Side-chain swaps in a minibinder against a Pandoraea YXWGXW repeat protein

The target is a YXWGXW repeat-containing protein from Pandoraea sp.

Target sequence: MAAAISLATALFSPVSSAQPQSNVTVMIDRAPPPPVYERMPSPRRGYIWSPGYWRWTGRRHIWVNGQWVRARRGYRYQPPHWVRDGREWRFHPGDWHR

Starting binder sequence: MRFFSREEAEAYLKMAFRYIEEARKLLEEGRDSEEIEDKIYRALSLLFQYLVSYYALNPYAKRRYEKYGSLIQDLLDELQ

The two are predicted to dock like this:
């Protein structure tokens, strides 16, 4: 069972975020810029790469670099990402799902 | 500053699939769960890079993300 790009589906679902201050739903009428190129660092055992993303400040997008997150057995991770919602774009913060 | 290309995003997906196949093979061989998990986490990392490289506007990308995510979930379910 897979998570859809536009939907948090059965593979991954929301749970307490690794970024608690991002609980406010952000929806804006413009697409984020293309993701900035990041070379994925060497794998770390027990970790999942959480890619960088554009964060909306209220007036512009700012790039946030990717980071390793420790895998949580029994939980599913979804990284921060943008999804188109009609004519707007919705930000989904990173979260863990059981 | 440069951006990911479509070709780079597609390459991540191909690499993720390779790790999924390797994890499946290790599971069938009865290998250690930590070794299998390592392959799964590598596949997830690459799949996530694919996800964020597109803005969820491409139906083809969405279907491929869902397909590979399902394969990974099957592996995780089989590990416990």
């Amino acid at each position: 069972m897979a998570a859809a790009i536009s939907l948090a589906t059965a593979l991954f679902s929301p749970v307490s975020s690794a970024q608690p201050q991002s609980n406010v739903t952000v929806m804006i009428d413009r697409a984020p810029p293309p993701p900035v190129y990041e070379r994925m660092p060497s794998p770390r055992r027990g970790y999942i790469w959480s890619p960088g993303y554009w964060r909306w400040t209220g007036r512009r997008h700012i790039w946030v670099n990717g980071q390793w997150v420790r895998a949580r057995r029994g939980y599913r991770y979804q990284p921060p990402h943008w999804v188109r919602d009609g004519r707007e774009w919705r930000f989904h913060p990173g979260d863990w799902h059981r | 500053m440069r951006f990911f290309s479509r070709e780079e995003a597609e390459a991540y997906l191909k690499m993720a699939f390779r790790y999924i196949e390797e994890a499946r093979k290790l599971l069938e061989e009865g290998r250690d769960s930590e070794e299998i998990e390592d392959k799964i986490y590598r596949a997830l990392s690459l799949l996530f890079q694919y996800l964020v490289s597109y803005y969820a506007l491409n139906p083809y990308a969405k279907r491929r993300y869902e397909k590979y995510g399902s394969l990974i979930q099957d592996l995780l379910d089989e590990l416990q």

The structures and binding effects below may be plausible, but all are computed and none is measured.

Trial 1. A61L/Q73R/D74S is predicted to make the binder far less potent, so the starting design remains the running best. The variant cannot be placed reliably on the target. Of these binder residues, only Q73 had a steady contact, hydrogen bonding to target R76. An arginine there might repel R76, but that swap is not tested alone.

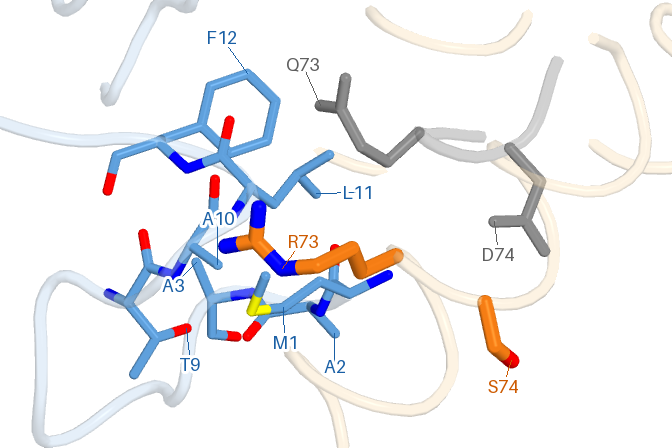
Q73R and D74S overlaid on the earlier pose near target M1, A2, A3 and T9 to F12, with old side chains gray, new ones orange and target residues blue. In every panel, a dashed line is a polar contact in that particular model; only those that persist from model to model count as bonds in the text.

Trial 2. L51M likely favors complex formation and becomes the running best. Like the leucine, the methionine rests against target P79 and H81. Its flexible, unbranched side chain may fit those rings better, though the contacts themselves show no reason for the gain.

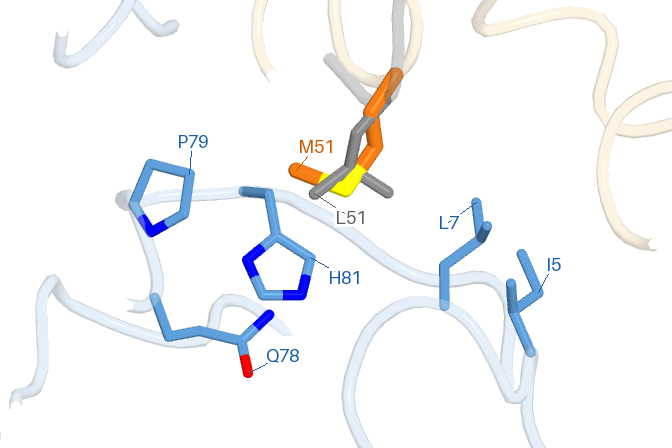
L51M with target Q78, P79 and H81.

Trial 3. With F4L, predicted affinity trails that of the running best, so the swap is dropped. Binder F4, in the N-terminal loop, lies along target P35, V36, Y37 and E38. Leucine gains a backbone hydrogen bond to P35 but packs only against Y37, suggesting that the broad ring covers this stretch better.

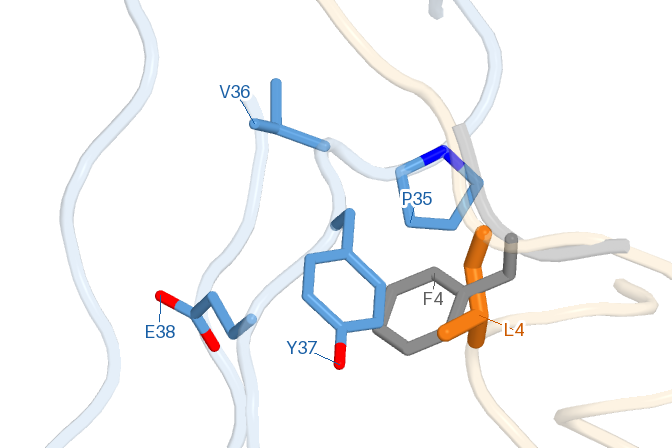
F4L with target P35, V36, Y37 and E38.

Trial 4. In predicted binding, F4L/E37P/Q73L is badly impaired and is discarded. No dependable binding mode emerges. F4L already fared poorly alone, E37P removes the acid that pairs with target R73, and Q73L puts a nonpolar group beside target R76. Proline could also distort helix 2, but the blame cannot be apportioned.

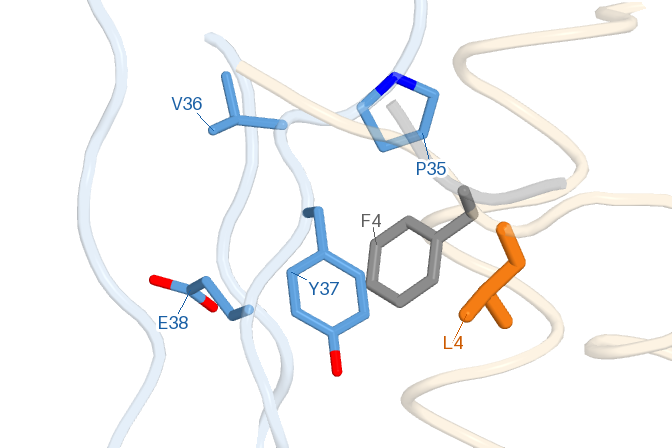
F4L overlaid on the earlier pose, with target P35 to E38.

Trial 5. L47K/Y55R/K62Q seems to do little to predicted binding, and the running best stands. Binder positions 47 and 62 make no lasting contact before or after. Loop residue Y55 only grazed target W82 and W89, whereas the arginine lies against P35. The binder shifts, and its E8 and Q49 gain hydrogen bonds to target Y37 and the E38 backbone, with no net benefit.

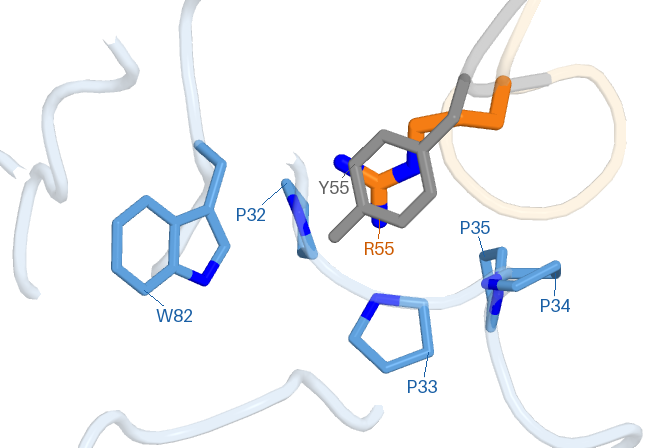
Y55R with target P32 to P35 and W82.

Trial 6. Bearing R2Y/Y41R/Q49R, the binder is expected to bind far less strongly, and the swaps are dropped. Binder R2 had a backbone hydrogen bond with target Y37, binder Y41 covered G46, I48 and A71, and binder Q49 hydrogen bonded to W49. The variant docks differently, with Y2 on target R76, R41 among P32, P33, P35 and W89, and R49 bonded to Q78. Adding two positive charges against an arginine-rich target may be part of the problem.

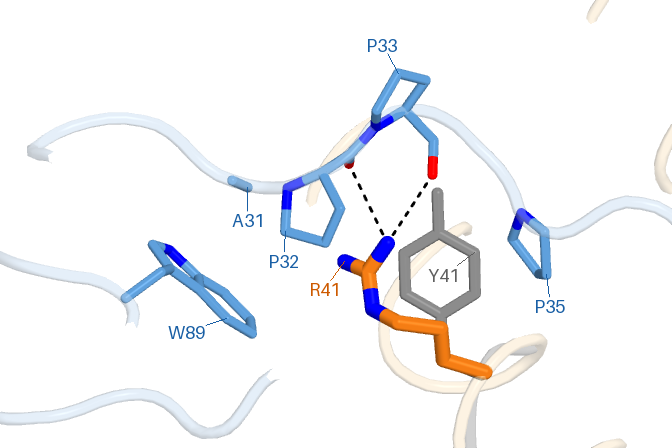
Y41R with target A31, P32, P33, P35 and W89, the old binder overlaid on the new pose.

Trial 7. A56P/L57D renders the binder more potent in the prediction and becomes the running best. In the loop after helix 2, binder A56 had no steady partner and L57 only brushed target W89. Now P56 lightly touches P32, W82 and W89, while D57 packs against W89 and forms a salt bridge with R84. Charge pairing and a stiffer loop could both contribute. The binder also shifts, gaining the E8 and Q49 hydrogen bonds seen in trial 5 while its R2 and F4 lose some contacts.

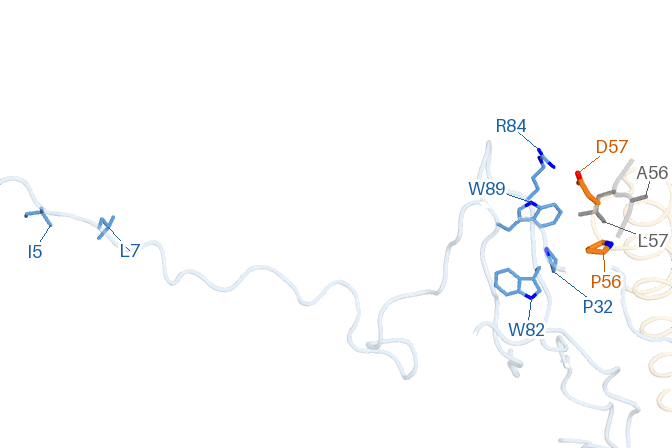
A56P and L57D with target P32, W82, R84 and W89.

Trial 8. S45V/Q49W/Q73W likely disfavors complex formation strongly and is not kept. On helix 2, binder S45 and Q49 both touched target M40. S45 hydrogen bonded to the target's W49 backbone, and Q49 to W49 and the E38 backbone, while binder Q73 only grazed R76. The binder slides, and none of the replacements holds a contact. Bulkier, greasier side chains probably cannot reproduce that close polar fit.

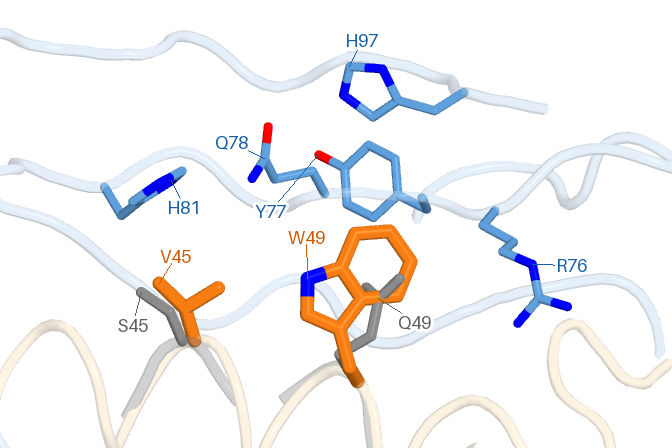
S45V and Q49W with target R76, Y77, Q78 and H81, the old binder overlaid on the new pose.

Trial 9. The computed affinity of E8Y/S45Y/M51A falls far below that of the running best, which stays. Binder E8 loses its hydrogen bond to target Y37. In a different docking arrangement, Y45 sits on target P79 and H81 instead of M40 and W49, while A51 meets M40. Binder M51 had already lost steady contact in the running best. Tyrosine may be too large for the serine's site, though this is not isolated.

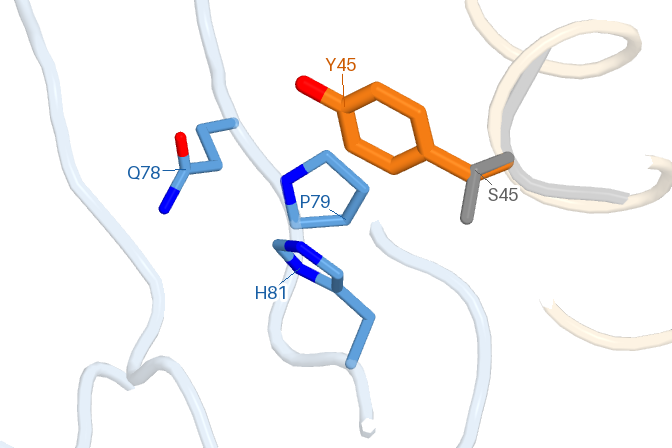
S45Y with target Q78, P79 and H81, the old binder overlaid on the new pose.

Trial 10. Binding-wise, L46I/M51I/L76F is predicted to be severely impaired and is set aside. Binder position 46 still touches target M40, position 51 still has no steady partner, and F76 gains packing against target R76. The binder shifts and its Y41 leaves G46, but the contacts hardly explain so large a loss. Two beta-branched residues might suit helix 2 poorly.

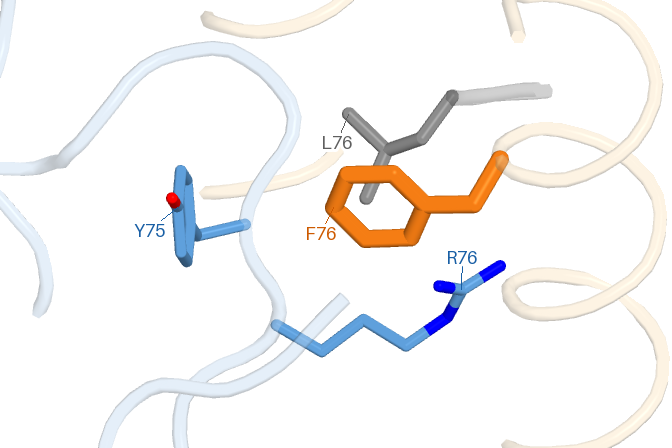
L76F with target Y75 and R76.

Trial 11. S45R/D57V seems to hurt predicted binding greatly and is dropped. The modelled complex is too uncertain to read new contacts from. Arginine replaces the binder's small serine against target M40 and W49, and valine cannot form the salt bridge to target R84. Either could be costly.

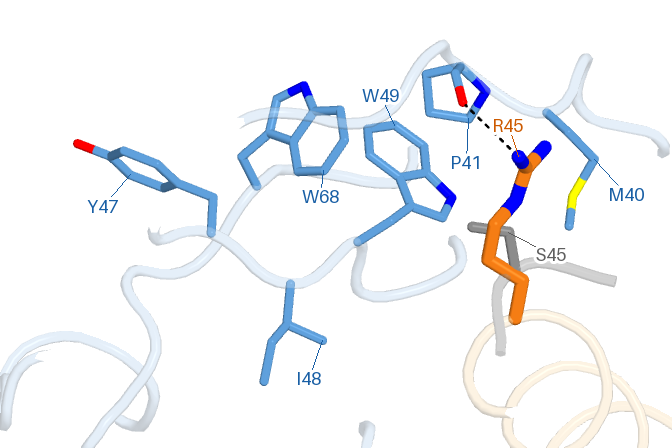
S45R with target M40, Y47, I48, W49 and W68.

Trial 12. With Y41F/S45K/P56G, the binder is expected to hold the target much more weakly, so the running best is retained. No trustworthy placement is found. Binder Y41, over target I48 and A71, loses its hydroxyl, and glycine may loosen the loop beside target W82 and W89. As in trials 8, 9 and 11, a larger residue at binder position 45 accompanies a steep drop, though always alongside other swaps.

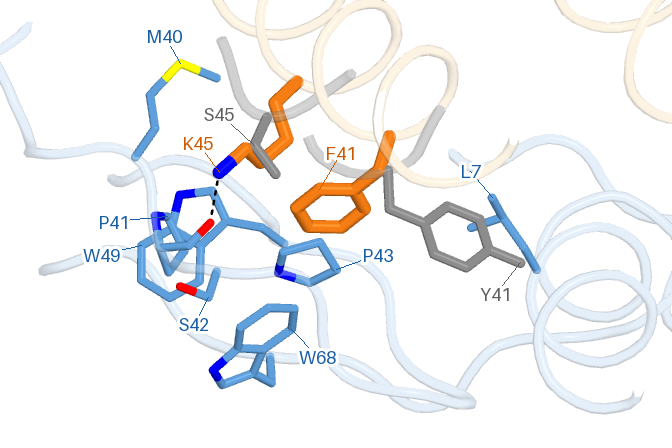
Y41F and S45K with target M40, P43, W49 and W68.

Trial 13. G69K/Q73D leaves predicted potency about where it was and is not adopted. On helix 3, binder position 69 stays clear of the target. D73 replaces a glancing contact with a salt bridge to target R76, which binder D77 and L76 now also engage. The charges match, but such pairs can gain little once the cost of shedding water is paid.

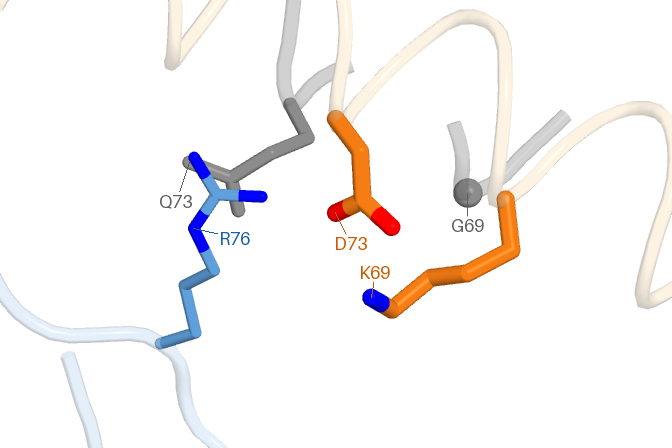
G69K and Q73D with target R76.

Trial 14. L46Y likely leaves complex formation about unaffected, so the running best holds. The tyrosine keeps the leucine's contact with target M40 and extends to P43. Binder Y12 now packs against M40 and hydrogen bonds to its backbone, and binder Q49 packs against W49, while binder Y41 leaves G46. The ring is accommodated, but wider contact brings no clear gain.

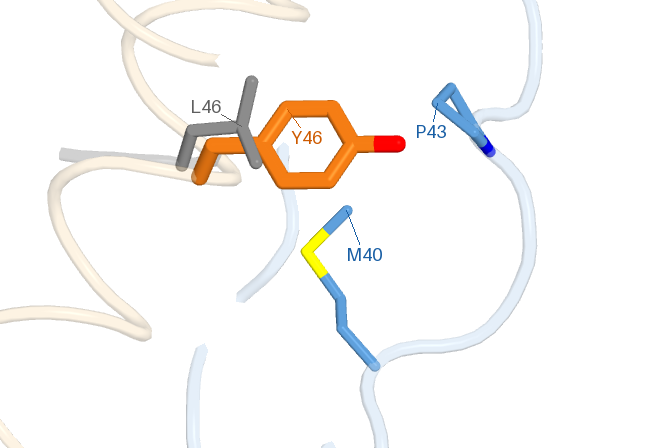
L46Y with target M40 and P43.

Trial 15. Predicted affinity for F3Y/M51Q/Y55A trails the running best by a wide margin, and the variant is discarded. Binder Y55 had come to lie along target P33, P34 and P35, hydrogen bonding to the P32 backbone. Alanine keeps none of this. The binder docks another way, with Q51 on target M40 and position 3 losing its faint touch on P34 and Y37. Aromatic rings pack well on prolines, so losing Y55 is a plausible cause, though arginine was tolerated there in the earlier design of trial 5.

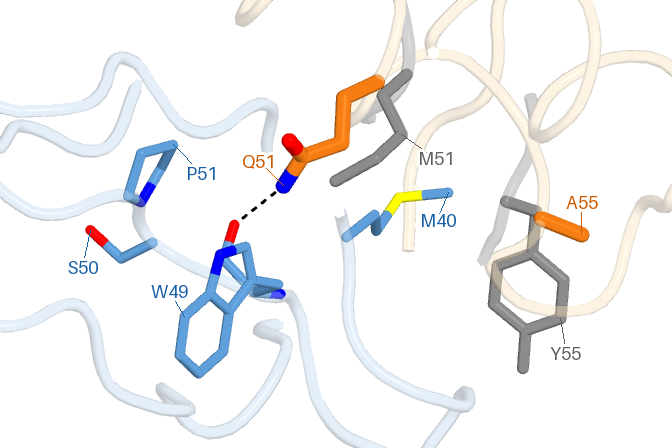
M51Q and Y55A with target M40, W49, S50 and P51, the old binder overlaid on the new pose.

Trial 16. L46Y/V52A/Q73D improves predicted binding and becomes the running best. Binder Y46 again spans target M40 and P43, Y12 again engages M40, and D73 pairs with target R76. Binder V52 touched target P35 and P51, whereas alanine touches only P51. L46Y and Q73D brought no clear gain in trials 13 and 14, so the smaller, helix-friendly alanine may let helix 2 seat better. V52A is not tested alone, however, and the combination could be what matters.

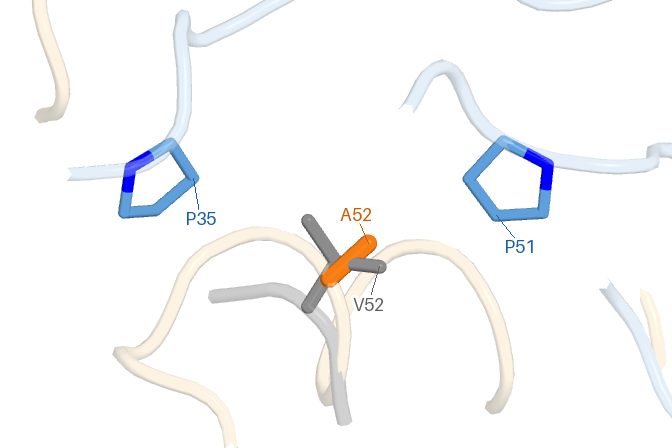
V52A with target P35 and P51.

The best design overall carries L46Y/L51M/V52A/A56P/L57D/Q73D. It has a confidently modelled interface and is predicted to bind far better than the starting design.

Final binder sequence: MRFFSREEAEAYLKMAFRYIEEARKLLEEGRDSEEIEDKIYRALSYLFQYMASYYPDNPYAKRRYEKYGSLIDDLLDELQ

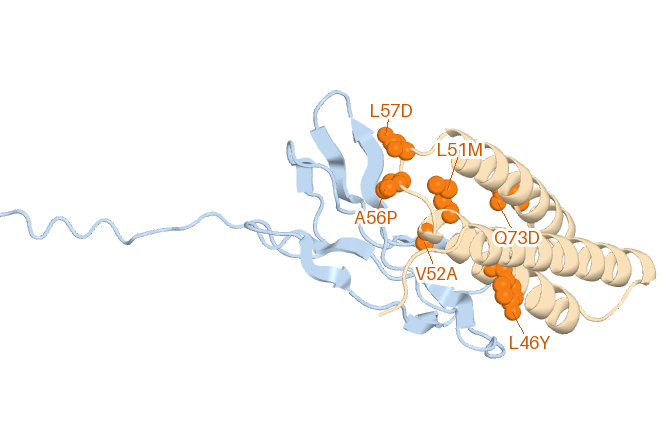
The final complex, with the target pale blue, the binder pale orange and side chains that differ from the start as orange spheres.

The predictions favor a binder that lays helix 2 across target M40, I48, W49 and P51. Binder Y41, L44 and F48 supply large hydrophobic surfaces around I48, with F48 also reaching P51, Y77 and P79, although L44 and F48 were never varied. At target W49, the favored arrangement is a small serine at binder position 45 and a hydrogen-bonding glutamine at 49. Position 46 accepts leucine or tyrosine, methionine is preferred to leucine at 51, and alanine suits 52 in the final combination.

Around that core, the predictions favor aromatic binder residues at 4, against target Y37, and at 55, against the prolines around P32 to P34, with binder P56 beside W82 and W89. Acidic residues meet the target's arginines: binder E37 with R73, D57 with R84, and D73 and D77 with R76, though an extra salt bridge does not guarantee a gain. Leucine at binder position 4 is disfavored on its own. On the weaker evidence of combined swaps, also avoid bulk at 45 and 49, proline within helix 2, alanine at 55, and removing acids or adding positive charge opposite the target's arginines.